Engineer: The target is a Nudix hydrolase domain-containing protein, with this sequence: MSPNKACPLVLSSIPGTHILLFRHPLAGVQLVKGTIEAGETPAQAALRELSEESGIDAASVVSDLGCWDAEHLNQIWSFQLCDTQALLPEQWTHQTQDDHGHAFSFFWAPLDDLPYADCHPVFRRALRYLTTLLAAQGYVLAHDKRITKPAVKRQHADT

The starting design is a 65-residue minibinder: PPPPPPSSRRRRRRERRRRALERRFGPRLREFLVQFLRDLGFTPDELERFENLDELFDVFMFFYD

Analyst: All structures and effects on binding here are a model's predictions, and none has been measured.

Engineer: Is N52Y+D54P likely to make the binder stickier toward the target?

Analyst: No, likely unchanged, so the starting design stays. Binder loop position 52 has no lasting target contact as Asn or Tyr. In helix 4, Pro54 rests against the target's His100, which Asp54 only grazes. Elsewhere, the binder's Arg10 and Arg11 pick up contacts, while its Arg9 loses a salt bridge to the target's Glu37. The gains and losses may cancel.

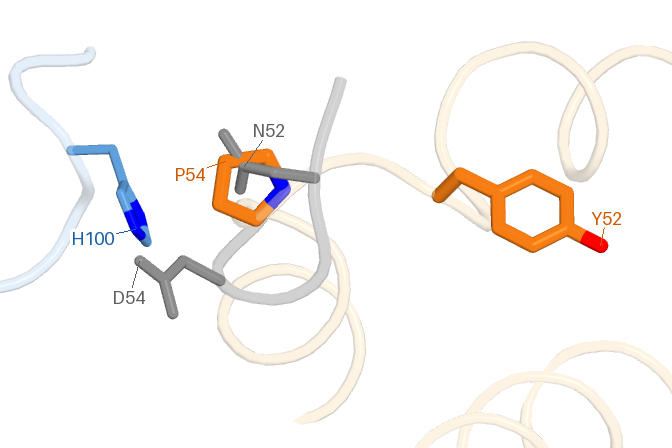
D54P and N52Y with the target's His100, showing old side chains in gray, new ones in orange and target residues in blue. In every panel, a dashed line is a polar contact in that particular model; the text follows the consensus of the predictions, so the two can differ.

Engineer: Quick sanity check on R9P+F62M: gain, loss, or wash?

Analyst: A predicted gain, and this becomes the best design so far. In helix 1, Pro9 gives up Arg9's salt bridge to the target's Glu37, while neighbouring Arg10 forms one with the target's Glu53. In helix 4, Met62 keeps Phe62's contacts with the target's Phe22, His24, Gln30 and Phe104 and adds Ala27, though a backbone hydrogen bond to Lys33 goes. Flexible methionine may fit this largely nonpolar pocket better, but neither substitution can be credited alone.

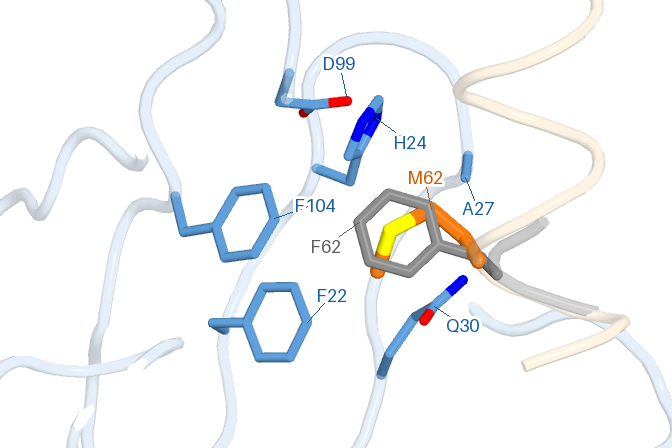
F62M among the target's Phe22, His24, Ala27, Gln30, Asp99 and Phe104.

Engineer: Briefly: R13K+D54M and binding?

Analyst: No predicted effect, so neither is kept. In helix 1, Lys13 retains Arg13's salt bridge to the target's Glu37, losing the one to Glu52 but also the unfavourable closeness to Arg48. The binder's Met54 lies against the target's His100, as Asp54 does in the best design so far.

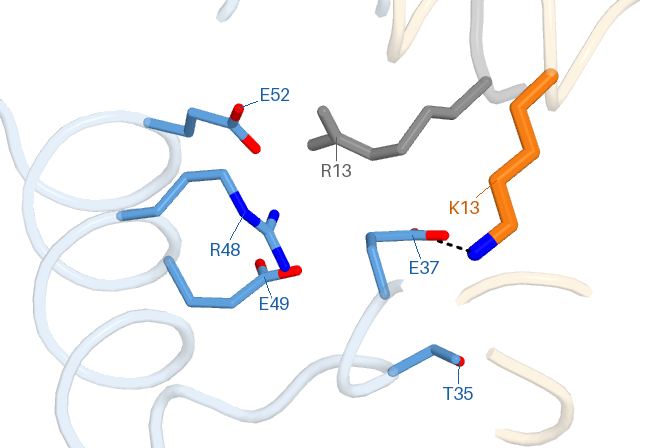
R13K near the target's Thr35, Glu37, Arg48, Glu49 and Glu52.

Engineer: Predict the outcome of R13D on complex formation with the target.

Analyst: Complex formation is predicted to be disfavoured, and the variant is dropped. The binder's Arg13 pairs with the target's Glu37 and Glu52, whereas Asp13 holds no stable contact. The binder's Arg10 takes over the bridge to Glu52, apparently without making up the loss. Since lysine is tolerated and aspartate is not, this acidic patch probably calls for a long, positive side chain.

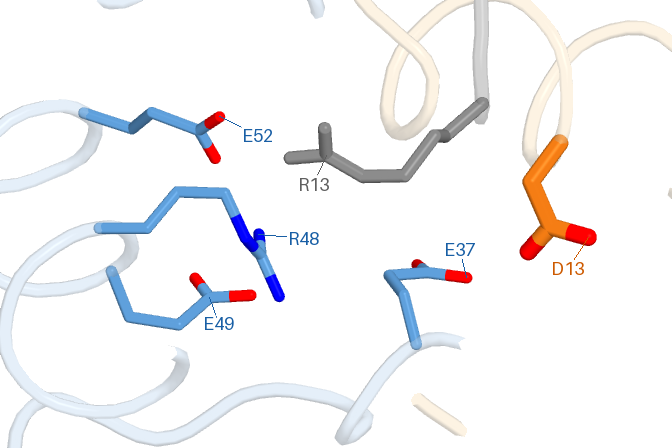
R13D with the target's Glu37, Arg48, Glu49 and Glu52.

Engineer: Does F50W strengthen or weaken the complex with the target?

Analyst: Neither, in the prediction, so Phe50 stays. This binder loop residue leans on the target's Leu26, and tryptophan does the same. The larger ring finds no new partner, which may be why it adds nothing.

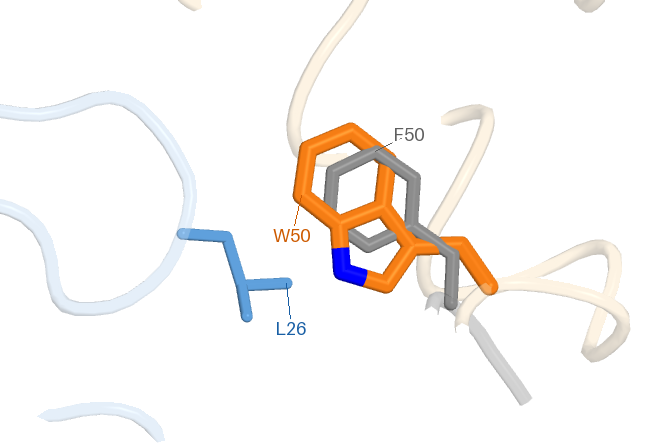
F50W beside the target's Leu26.

Engineer: Is R13K+R14N likely to make the binder stickier?

Analyst: No, likely unchanged, and the pair is set aside. The binder's Lys13 still bridges to the target's Glu37, with Glu49 replacing Glu52 as a partner. Next along helix 1, Asn14 loses Arg14's salt bridge to the target's Asp99 but still touches and hydrogen-bonds to Asp98. The charge at 14 looks dispensable.

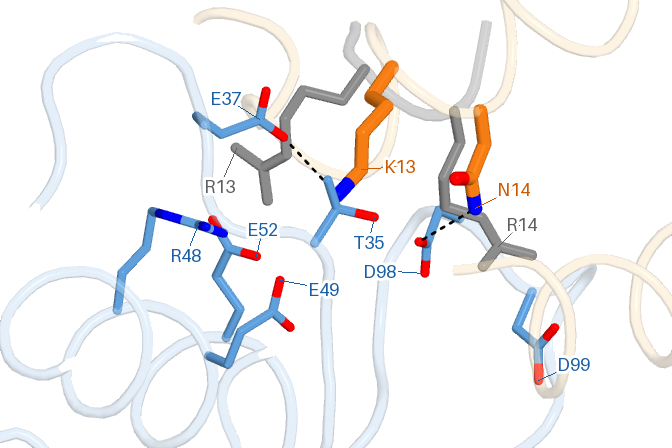
R13K and R14N with the target's Thr35, Glu37, Arg48, Glu49, Glu52, Asp98 and Asp99.

Engineer: And E55D+Y64V: gain, loss, or wash?

Analyst: A computed gain, so both join R9P+F62M in the best design so far. Both sit in helix 4. Asp55 touches the target's Leu26 as Glu55 does. Val64 keeps Tyr64's backbone hydrogen bond to the target's Lys5 and loses the one to Gln75. The binder's Phe63 regains contact with the target's Val122, but that also happens in variants with no predicted gain, so the contacts don't explain this result.

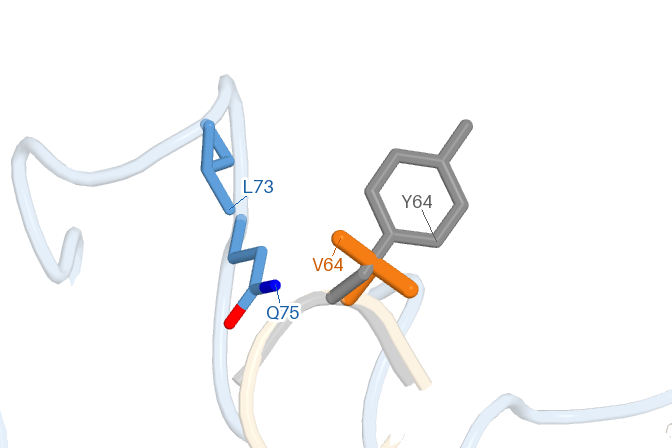
Y64V near the target's Leu73 and Gln75.

Engineer: Briefly: R14A+E51R and binding?

Analyst: No effect is predicted, and neither carries forward. The binder's Arg14 has a salt bridge and a hydrogen bond to the target's Asp98, which Ala14 merely brushes. Binder loop position 51 stays clear of the target with either charge. Again Arg14 seems to contribute less than its contacts suggest.

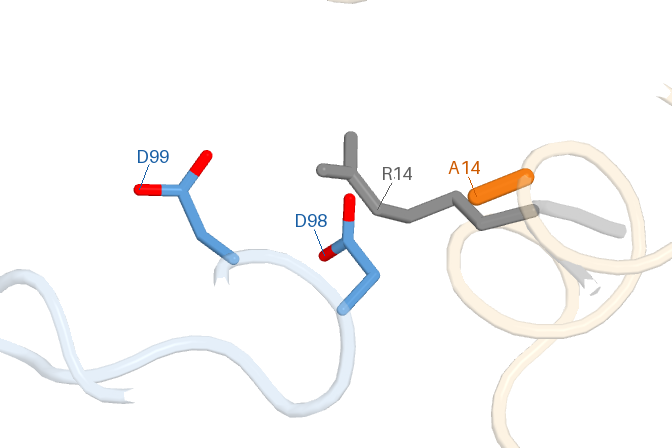
R14A beside the target's Asp98 and Asp99.

Engineer: Predict the outcome of R10E+F42T on complex formation.

Analyst: It is predicted to be strongly disfavoured, so the variant is discarded. The binder's Arg10 forms salt bridges with the target's Glu53 and Asp98. Glu10 loses them and puts a negative charge close to the target's Glu49 and Glu52. In a binder loop, Thr42 loses Phe42's light touch on the target's Leu26 and His120. Charge repulsion is the likelier cause, though the substitutions aren't separated.

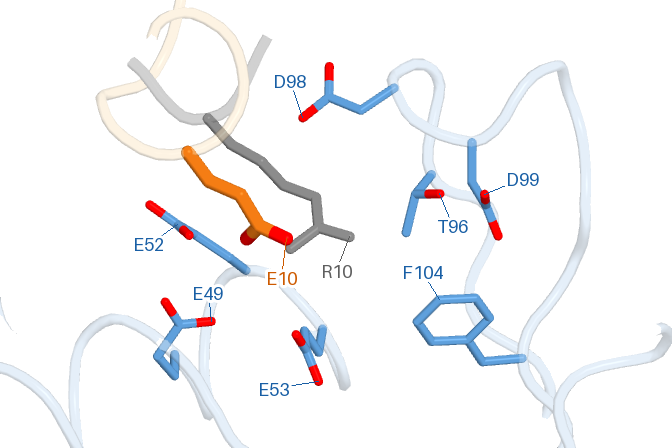
R10E among the target's Glu49, Glu52, Glu53, Thr96, Asp98, Asp99 and Phe104.

Engineer: Does L40V strengthen or weaken the complex?

Analyst: It is predicted to strengthen it, and is added to the best design so far. In helix 2, Leu40 presses against the target's His72 and makes a backbone hydrogen bond to His120. Val40 only skims those residues and Pro121. However, the binder's Arg10 gains salt bridges to the target's Glu49 and Glu52, and its Phe42 reaches the target's Ala27, while a few other contacts go. The benefit may be indirect, with a smaller side chain letting the binder settle differently.

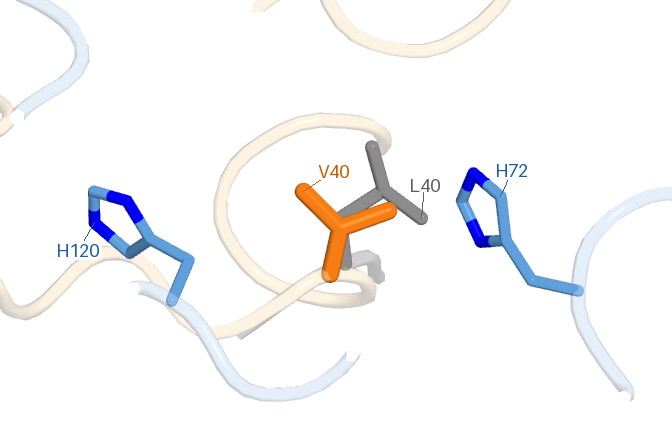
L40V next to the target's His72 and His120.

Engineer: Is V40H+V59Y likely to make the binder stickier?

Analyst: No, likely far less sticky, so both valines stay. The binder's His40 meets the target's Leu73, and Tyr59, in helix 4, lies on the target's Leu26 and Ala27 as Val59 does. The binder's Arg10 loses its bridges to Glu49 and Glu52, and its Phe42 leaves Ala27, undoing the contacts that came with L40V. Added bulk may shift the binder, but either ring could be responsible.

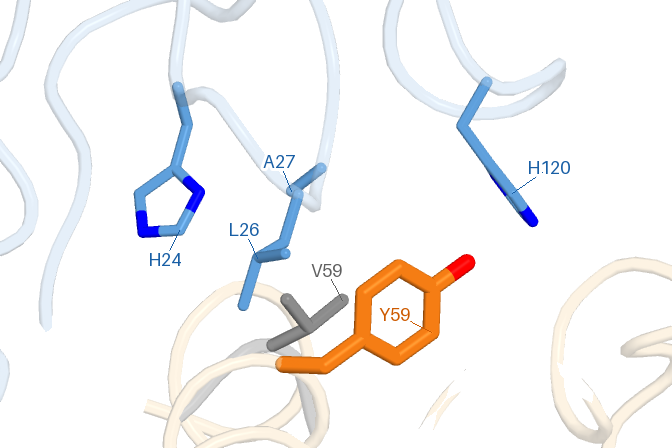
V59Y with the target's His24, Leu26, Ala27 and His120.

Engineer: Quick check on P3A+D58S: gain, loss, or wash?

Analyst: A predicted wash, so it isn't kept. Binder position 3, near the N-terminus, has no lasting target contact either way. In helix 4, Asp58 hydrogen-bonds to the target's His100 but sits close to the similarly charged Asp99. Ser58 gives up both and hydrogen-bonds to the target's His102, plausibly an even trade.

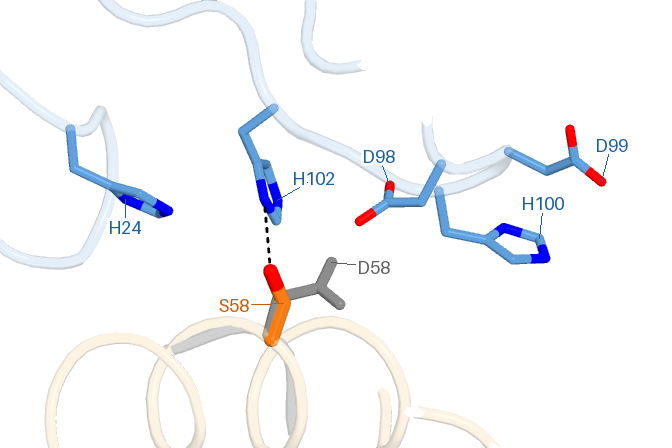
D58S near the target's His24, Asp98, Asp99, His100 and His102.

Engineer: Briefly: S8T+E22D and binding?

Analyst: No predicted effect, and the best design so far stands. Binder position 8, just before helix 1, and position 22, within it, stay off the target before and after these conservative substitutions.

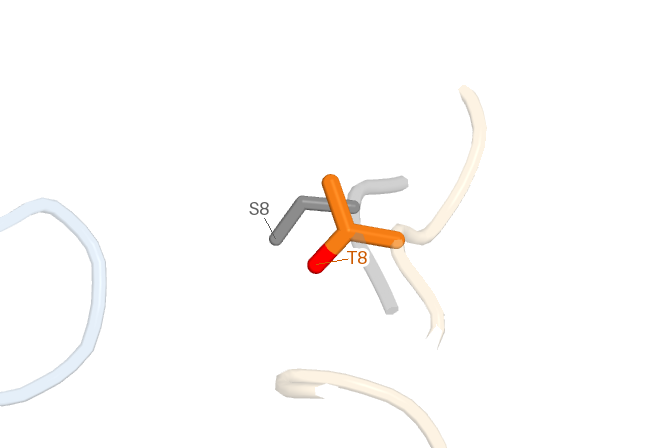
S8T, with no target residue near enough to be drawn.

Engineer: Predict the outcome of S8T+V59A on complex formation.

Analyst: It is predicted to leave complex formation unaffected, and is not adopted. The binder's Thr8 again makes no contact. Ala59 loses Val59's contact with the target's Leu26 and only grazes Ala27, but the binder's Met62 now reaches Ala27, perhaps compensating. Position 59 appears to tolerate a smaller side chain.

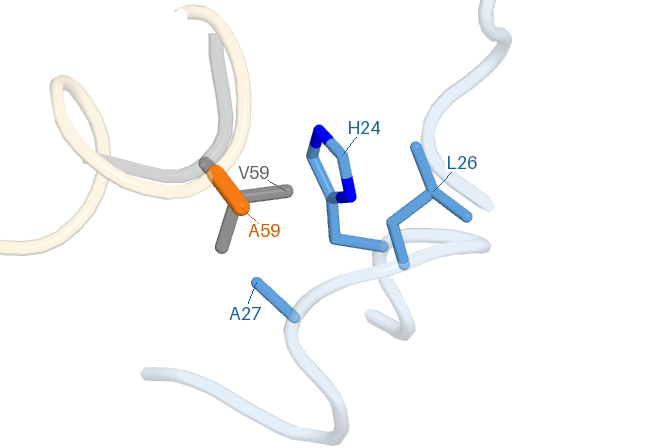
V59A beside the target's His24, Leu26 and Ala27.

Engineer: Does E15V strengthen or weaken the complex?

Analyst: It is expected to do neither, so Glu15 stays. Neither side chain at this helix 1 position engages the target, which probably explains why removing the charge matters little.

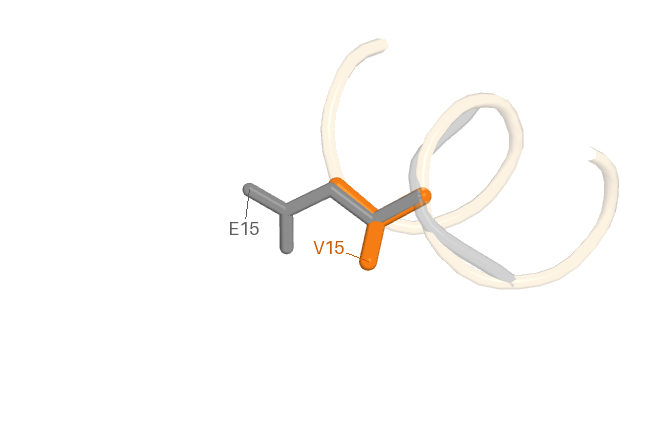
E15V, with no target residue close enough to be shown.

Engineer: Is F50M likely to make the binder stickier?

Analyst: No, likely unchanged, so Phe50 remains. The binder's Met50 rests on the target's Leu26 just as phenylalanine and tryptophan do, suggesting that this nonpolar contact needs no aromatic ring.

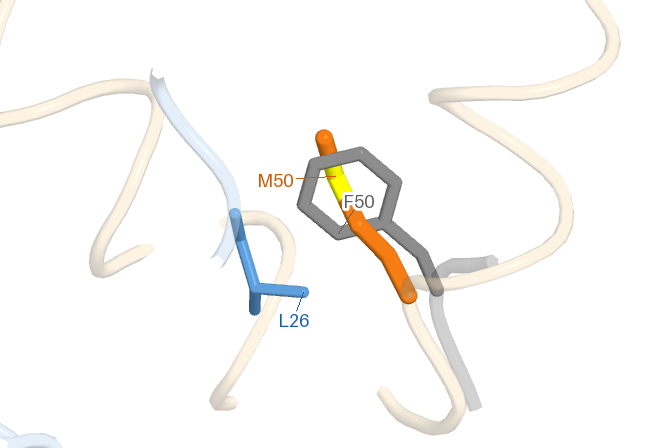
F50M against the target's Leu26.

Engineer: Which design is best overall?

Analyst: The one carrying R9P+L40V+E55D+F62M+Y64V. It is predicted to bind far better than the starting design, and its interface is modelled with confidence. Its sequence is: PPPPPPSSPRRRRRERRRRALERRFGPRLREFLVQFLRDVGFTPDELERFENLDDLFDVFMMFVD

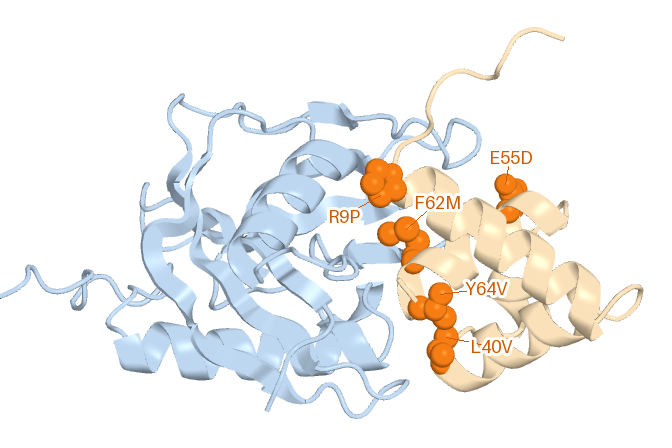
The whole final complex, with the target in pale blue, the binder in pale orange and the side chains that differ from the start as orange spheres.

Engineer: What does this target want from a binder?

Analyst: The predictions favour positive side chains on helix 1, facing the target's acidic patch. The binder's Arg10 pairs with Glu49, Glu52, Glu53 and Asp98, and position 13 reaches Glu37, with arginine or lysine serving about equally.

They also favour nonpolar contacts from helix 4 and nearby loops. The binder's Met62 sits among the target's Phe22, His24, Gln30 and Phe104. Its Phe63, though never varied, lies against the target's His120, Val122 and Phe123. Binder positions 50 and 59 cover the target's Leu26, with Phe, Trp or Met acceptable at 50 and a small residue at 59. Valine is preferred to leucine at binder position 40, while Pro9 with Met62, and Asp55 with Val64, are supported only as pairs.

The predictions argue against an acidic residue at binder position 13, against glutamate at 10 together with threonine at 42, and against bulky rings at 40 and 59 together. Substitutions at binder positions away from the target, such as 8, 15 and 22, bring no predicted benefit.